User: How can an antibody grip a site where acidic and basic side chains are interspersed with nonpolar ones? The target is a CYTH domain-containing protein from the Terrabacteria group.

Target: MHHRPRDRSVECELKFRVAGPRDHARLRALLRKRGAKLEGKYDEENYRFDGPGKSTRHTTLRLRVLDGGPRGVLTAKGPAKFVGGVKVREETEVEVKDAHATLDLLAELGFRVEFTYNKHRAAWILDGVVTVTLDTLAFGSFVELEGPLEVLPEKARSLDFDPKNALKDSYSVLARKHLQTAKRPPAKSA

Starting antibody Fv: VH: QVQLVESGGGVVRPGRSLRLSCAASGFTLRSYGMNWVRQAPGKGLEWVAYIFFNGSNKYYRDSVKGRFTISRDDSKNTLYLQMNSLRTEDTAVYYCARNRSNHLRYPDSEDRKDVWGLGTTVTVSS VL: DIVMTQSPLSLSVTPGEPASISCRSSQSEYETDGFPSADWYLQKPGHSPQLLIYLDSNRASGVPDRFSGSGSGTEYTLKISRVEAEDVGVYYCMQKTFSVLTFGQGTKLEIK

Structure prediction before any mutation:
Amino acid sequence: MHHRPRDRSVECELKFRVAGPRDHARLRALLRKRGAKLEGKYDEENYRFDGPGKSTRHTTLRLRVLDGGPRGVLTAKGPAKFVGGVKVREETEVEVKDAHATLDLLAELGFRVEFTYNKHRAAWILDGVVTVTLDTLAFGSFVELEGPLEVLPEKARSLDFDPKNALKDSYSVLARKHLQTAKRPPAKSA
Amino acid sequence: QVQLVESGGGVVRPGRSLRLSCAASGFTLRSYGMNWVRQAPGKGLEWVAYIFFNGSNKYYRDSVKGRFTISRDDSKNTLYLQMNSLRTEDTAVYYCARNRSNHLRYPDSEDRKDVWGLGTTVTVSS
Amino acid sequence: DIVMTQSPLSLSVTPGEPASISCRSSQSEYETDGFPSADWYLQKPGHSPQLLIYLDSNRASGVPDRFSGSGSGTEYTLKISRVEAEDVGVYYCMQKTFSVLTFGQGTKLEIK
């Protein structure tokens, strides 16, 4: 094994709530008209973890299981800050070939699943630089833009989203609030 | 080689129960979500139930909710369908099918491969 | 509940000639919680179903390039540019909404 440098990336995103599937359909039509490329469609099961000690207090650890497995995406995110309405956080992300083995590994290391939530996502690449995701969860429909900080506000406006209206809460926070108020399992299609 | 083999079908009277099994070989069932799909004689394919890779969530077609239970025993690499209160309209060949990913990122990956069992026949008649 | 409606339900084709099968979803993309797309399966006589096309237009591994698919809104089409004897069977469209699968009625393709 040779030297393996470790890089962290910075996630910059805007998140918007939309009224429902009609708004998603309109955005899909606009993205197609603008030549955006569909990157993928995913049924995600998201796992939020509690860590074994104080060092994980300010870090969000999540595993996304894609399409019922086996693939997943493991992400650690640092604290959020906001620049001009854009949410900015450091993140370290790795794809895993076996999400279930990853869950087992994290459990052996003392991590525990705090809660889970499901998300249906279509991801589009706009102008080669911005990822636009159309998300459906048990508690609503959403759109996220992710990309370079300097272009995100203008790209959001070009899709008729005002960056001032962007949500600050993560899906994890929104999901926790929903589970605490619902008192029943999340609604499932059919 | 990757394979799914169903068993446990038979002829039963309405109101009785059957338990179907689906044995997986050549891959670890534990990693995948799984489906049951049925086909009545001379009819088309009809989805029945789905279970997540860890058993956390289960989904059913409306006509079988409350009567059928999908489950898995990953230590035996086996999927199950418990069918209670059987009706004549449940008569079909039952297939198990491995969940298939729809991502476009890794076209030759194992999680995108389509894997179906051979089917097992359930006949519900008086 | 979503209904997938195929047309025609039966198709008799001379070898070497093209064939086309249509599929329509009963639920518009403005009402669907998922992302509308269709997959296509072939069930050859005496066999389990096999995947041909996924996400409207992507051929599964090993599927000949004479098979192609397209989709727009709630309408989806499977085309076979030159039908061969091995193509005999029943063709199904399928739409996945979250974790629920909905199949069409099937289209039986026979050789004339």

Advisor: It has to cover nonpolar surface without leaving charges stranded. All structures and outcomes here are computed, not measured. Numbering is sequential along each chain; antibody residues are marked heavy or light, and the rest are the target's.

User: What do heavy F53I, heavy R112D and light S99Y do together?

Advisor: Heavy F53 rests against V65, G68, H100 and L103, heavy R112 has no lasting contact, and light S99 grazes D43. The mutant ranks higher and becomes the running best. The isoleucine keeps V65 and H100, the aspartate forms a salt bridge with R71, and the tyrosine lies against D43. Charge pairing plausibly helps, though no mutation is isolated.

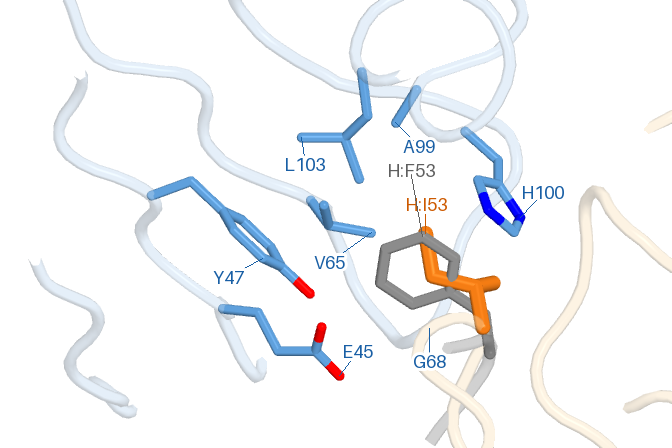
Heavy F53I near V65 and H100, with the old side chain gray, the new orange and target residues blue. Only one of the repeated predictions is pictured each time, with dashes for its possible hydrogen bonds; some don't hold up in repeat predictions, and the text doesn't count them.

User: What about heavy D111W?

Advisor: This CDR-H3 aspartate now only brushes P70. The predicted effect is neutral, so the running best stands. Tryptophan merely skims P70, R71 and K97, probably burying little of its ring.

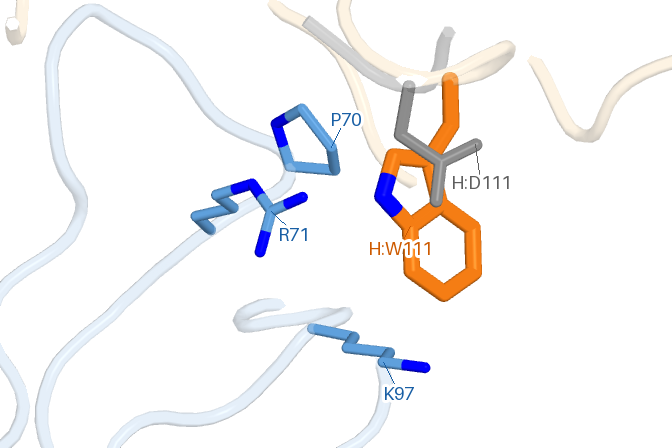
Heavy D111W near P70, R71 and K97.

User: And heavy S101F?

Advisor: The serine hydrogen-bonds to D67. The mutant ranks about level and is not kept. Phenylalanine meets L66 and R71 instead, perhaps trading a polar contact for packing of similar value.

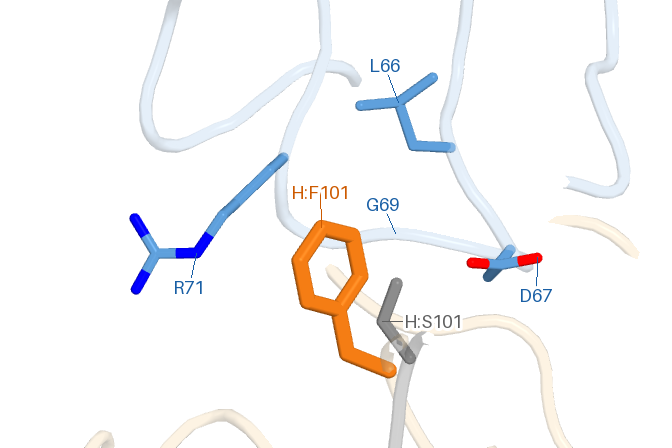
Heavy S101F near L66, D67 and R71.

User: How do heavy Y32G and light Y30F fare?

Advisor: Heavy Y32 covers P70, while light Y30 sits against helical R22 and A25. The predicted effect is strongly negative. No reliable bound arrangement emerges, so contacts cannot explain it. Glycine may loosen CDR-H1, but the hydroxyl lost from light Y30 could also matter.

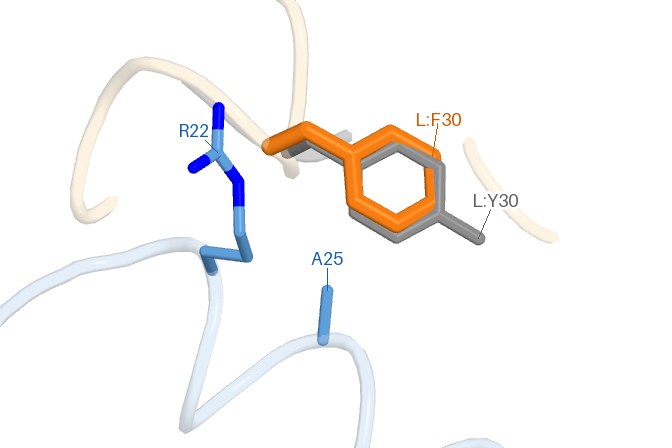
Light Y30F near R22 and A25.

User: What about heavy I53L, heavy D112R and light F98W?

Advisor: Heavy I53 touches V65 and H100, heavy D112 pairs with R71, and light F98 meets H120. The mutant is comparable by the score, leaving the running best unchanged. Leucine adds A99, and tryptophan adds N118, K119 and T136. Heavy D111 takes over the R71 salt bridge, which may cushion the charge reversal.

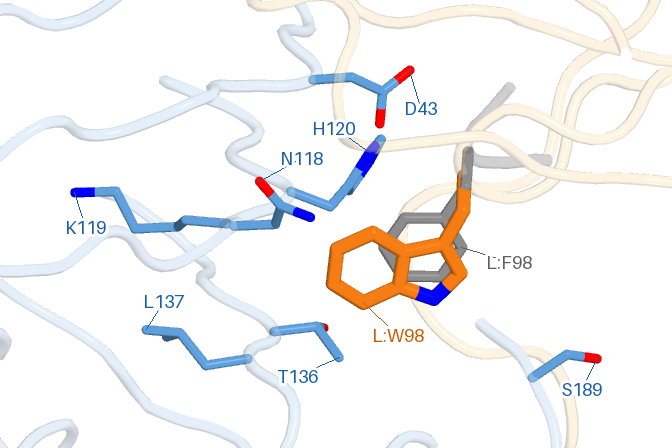
Light F98W near N118, K119, H120 and T136.

User: And light K96E?

Advisor: This CDR-L3 lysine forms a salt bridge with D43. The mutant ranks lower. Despite a backbone hydrogen bond to K41, glutamate puts negative charge beside D43, likely replacing attraction with repulsion.

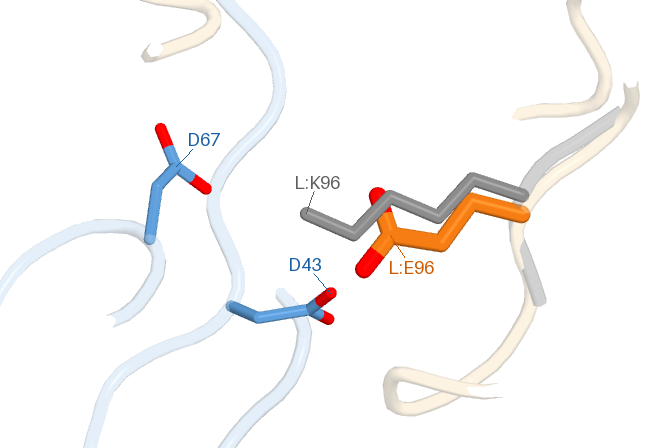
Light K96E near D43 and D67.

User: What does light T97L do?

Advisor: The threonine has no stable partner on the target. The predicted effect is positive, and the mutation joins the running best. Leucine only grazes K41, D43 and H120, so the benefit may be indirect: light F98 gains T136, light Y99 hydrogen-bonds to the D43 backbone, and light E29 pairs with R28.

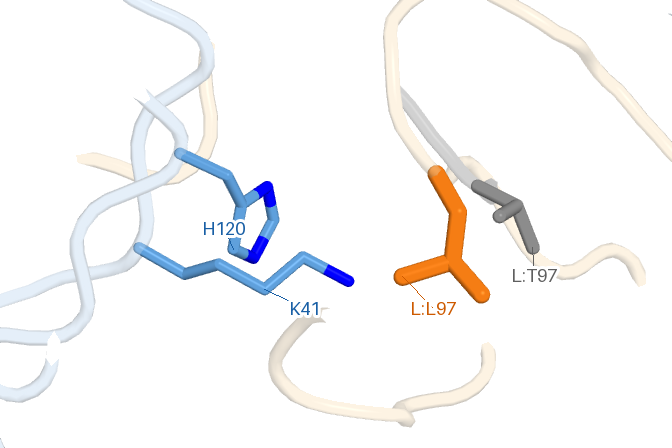
Light T97L near K41 and H120.

User: And heavy N54D?

Advisor: This CDR-H2 asparagine lightly touches E45 and Y47. The ranking is essentially unchanged, and asparagine stays. Aspartate hydrogen-bonds to Y47, but losses elsewhere, including heavy R105's salt bridge with E95, may cancel that.

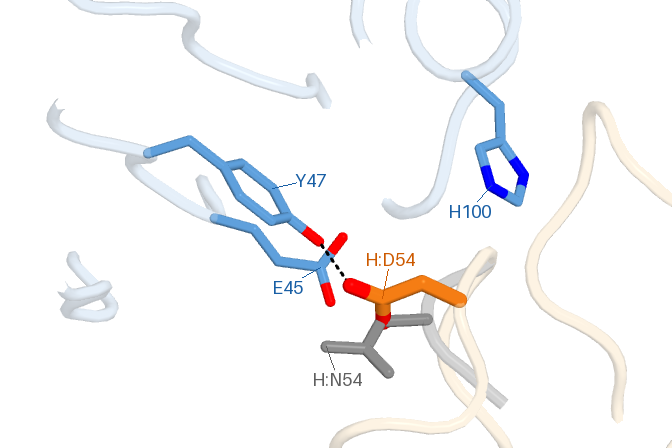
Heavy N54D near E45 and Y47.

User: What if heavy N54D comes with heavy N102R and heavy D111R?

Advisor: Heavy N54 brushes E45 and Y47, heavy N102 rests on K41, and heavy D111 skims P70 and K97. This mutant is inferior by the score. Heavy D54 again bonds to Y47 and heavy R111 to the K97 backbone, but heavy R102 brings positive charge beside K41. Since heavy N54D alone is neutral, the arginines are the likelier cause.

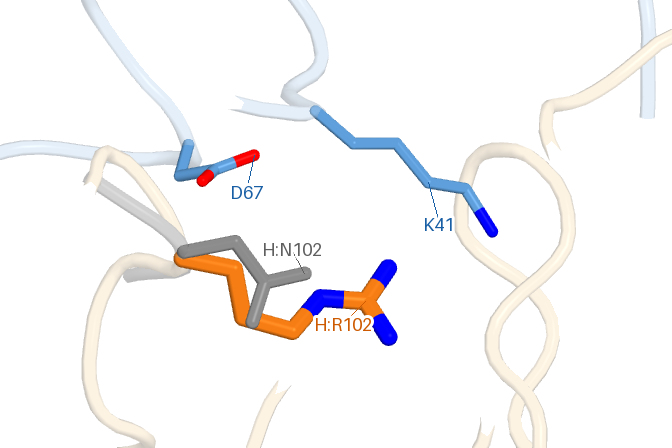
Heavy N102R near K41 and D67.

User: How about heavy I53S, heavy Y106Q and light T32M?

Advisor: Heavy I53 contacts V65 and H100, heavy Y106 touches R71 and hydrogen-bonds to E95, and light T32 grazes P21. The mutant ranks far lower. Serine bonds to H100 but leaves V65, glutamine makes only a backbone bond to R71, and methionine still just grazes P21. Lost heavy-chain packing and the missing E95 bond probably contribute.

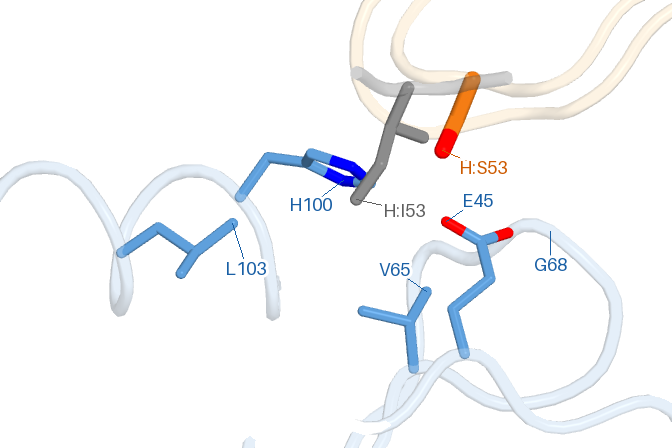
Heavy I53S near V65 and H100.

User: And light D33P with light F35Y?

Advisor: In CDR-L1, light D33 touches T136, and light F35 nestles among R28, L38, K41, A122 and W124. The pair is superior by the score and becomes the running best. Proline meets P21, while tyrosine retains the same neighbors. Proline may stiffen the loop, and a hydroxyl may suit this partly polar pocket.

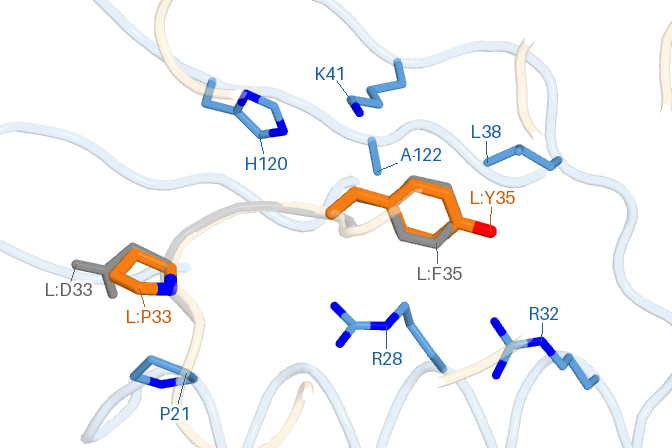
Light F35Y and light D33P near P21, R28, L38 and K41.

User: What about light Y30E, light Y35F and light F98W?

Advisor: Light Y30 covers R22 and A25, light Y35 fills its pocket, and light F98 touches H120 and T136, its backbone bonding to D43. The predicted effect is negative. Glutamate loses A25, phenylalanine keeps the pocket contacts, and tryptophan gains N118 and K119 but drops the D43 bond. Either loss could matter.

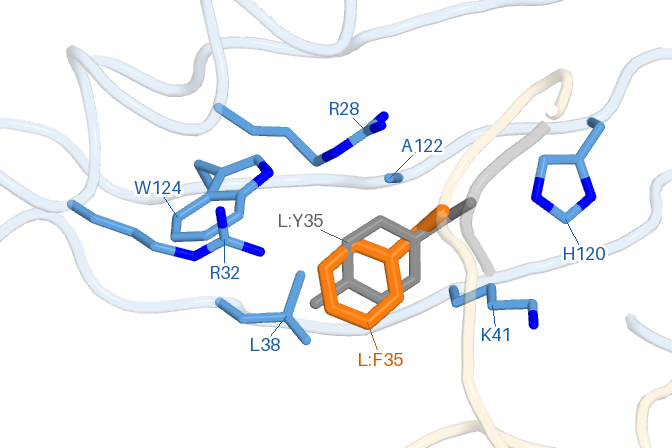
Light Y35F near R28, L38, K41 and W124.

User: And light Y30W with light Y99R?

Advisor: The first tyrosine lies on R22 and A25; the second touches and hydrogen-bonds to D43. The mutant ranks lower. Tryptophan adds R26, and arginine gives up the D43 hydrogen bonds and pairs with D67. Light K96 loses its own bridge to D67, so arginine may simply displace an existing partner.

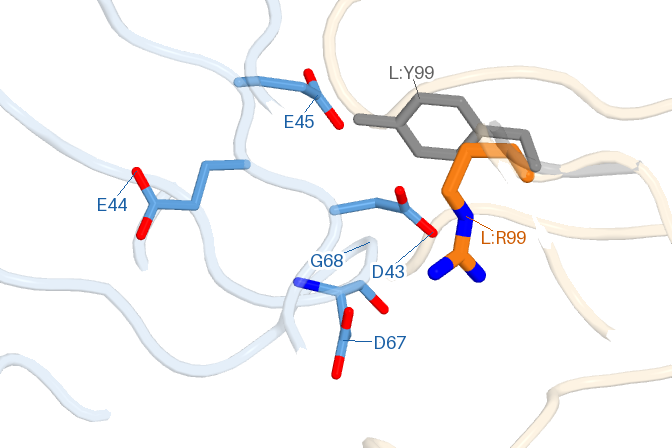
Light Y99R near D43 and D67.

User: How do heavy R30H, light Y30S and light F98K fare?

Advisor: Heavy R30 hydrogen-bonds to H100 and pairs with D104, light Y30 covers R22 and A25, and light F98 covers H120 and T136. The mutant is far inferior by the score. Histidine keeps only packing against H100, serine only a backbone bond to R22, and lysine no lasting contact. Weakening separate anchors at once likely explains the large drop.

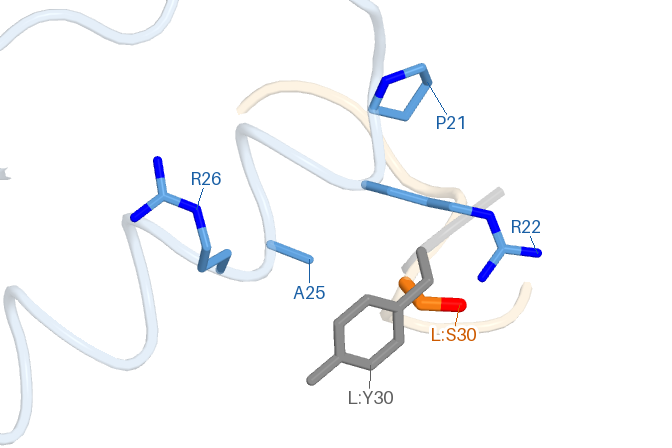
Light Y30S near R22 and A25.

User: What about heavy L104V, heavy Y106V and light P36D?

Advisor: Heavy L104 lies against L38 and E39, bonding backbone to backbone with E39; heavy Y106 engages E95; light P36 brushes R28. The predicted effect is negative. Heavy V104 retains only E39 packing, and heavy V106 disengages. Aspartate bridges to R28 and K41, but light Y35 loses R28 and L38. The new charge pairs apparently cannot repay these losses.

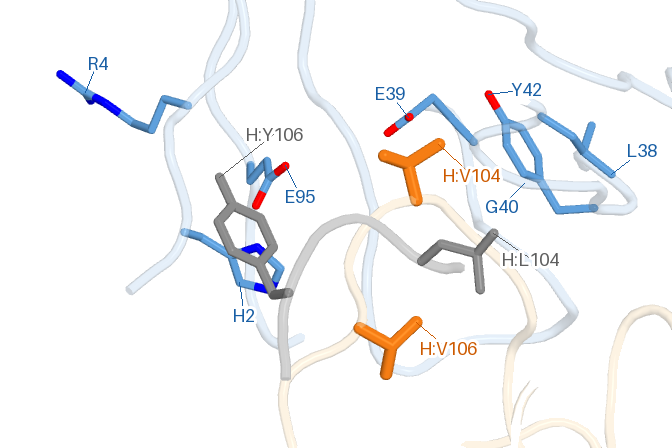
Heavy L104V and heavy Y106V near L38, E39 and E95.

User: And light E31Q, light Y35F and light F98W?

Advisor: Light E31 grazes P21, light Y35 occupies the pocket by W124, and light F98 contacts H120, T136 and D43. This mutant ranks lower. Glutamine still grazes P21, phenylalanine loses W124, and tryptophan exchanges H120 and D43 for N118 and K119. Poorer seating of the rings is a plausible cause.

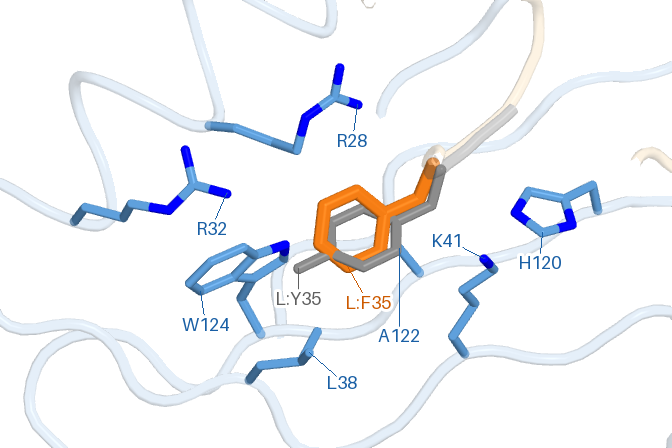
Light Y35F near K41, A122 and W124.

User: Which design is best overall?

Advisor: The one carrying heavy F53I and R112D with light D33P, F35Y, T97L and S99Y. It ranks far higher than the start, with a confidently predicted interface.

Final sequence: VH: QVQLVESGGGVVRPGRSLRLSCAASGFTLRSYGMNWVRQAPGKGLEWVAYIFINGSNKYYRDSVKGRFTISRDDSKNTLYLQMNSLRTEDTAVYYCARNRSNHLRYPDSEDDKDVWGLGTTVTVSS VL: DIVMTQSPLSLSVTPGEPASISCRSSQSEYETPGYPSADWYLQKPGHSPQLLIYLDSNRASGVPDRFSGSGSGTEYTLKISRVEAEDVGVYYCMQKLFYVLTFGQGTKLEIK

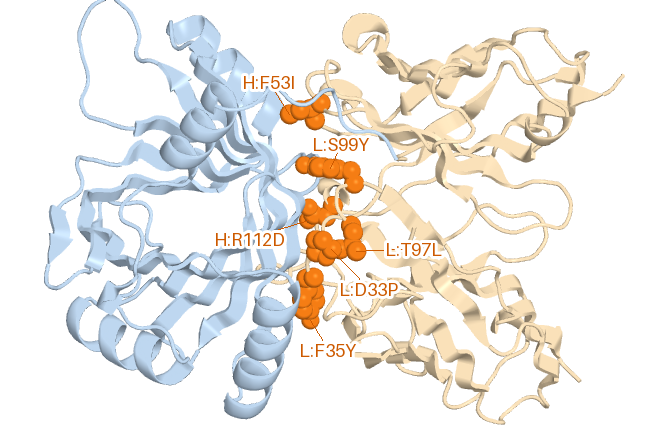
The whole final complex, with the target pale blue, the antibody pale orange and side chains that differ from the start as orange spheres.

User: What does this target want from a binder?

Advisor: On the light chain, the predictions favor aromatic rings: Y30 against the helix, Y35 in its pocket, and F98 and Y99 on the strands, supported by proline at 33, lysine at 96 and leucine at 97.

On the heavy chain, they favor arginine at 30 for H100 and D104, tyrosine at 32 for P70, aliphatic side chains at 53 and 104 for V65 and L38, tyrosine at 106 for E95, and an acid near R71. Most of these preferences come from combined mutations, so individual credit is uncertain.

They disfavor like charges beside D43 or K41, shrinking the packed side chains, and adding salt bridges at the expense of existing contacts.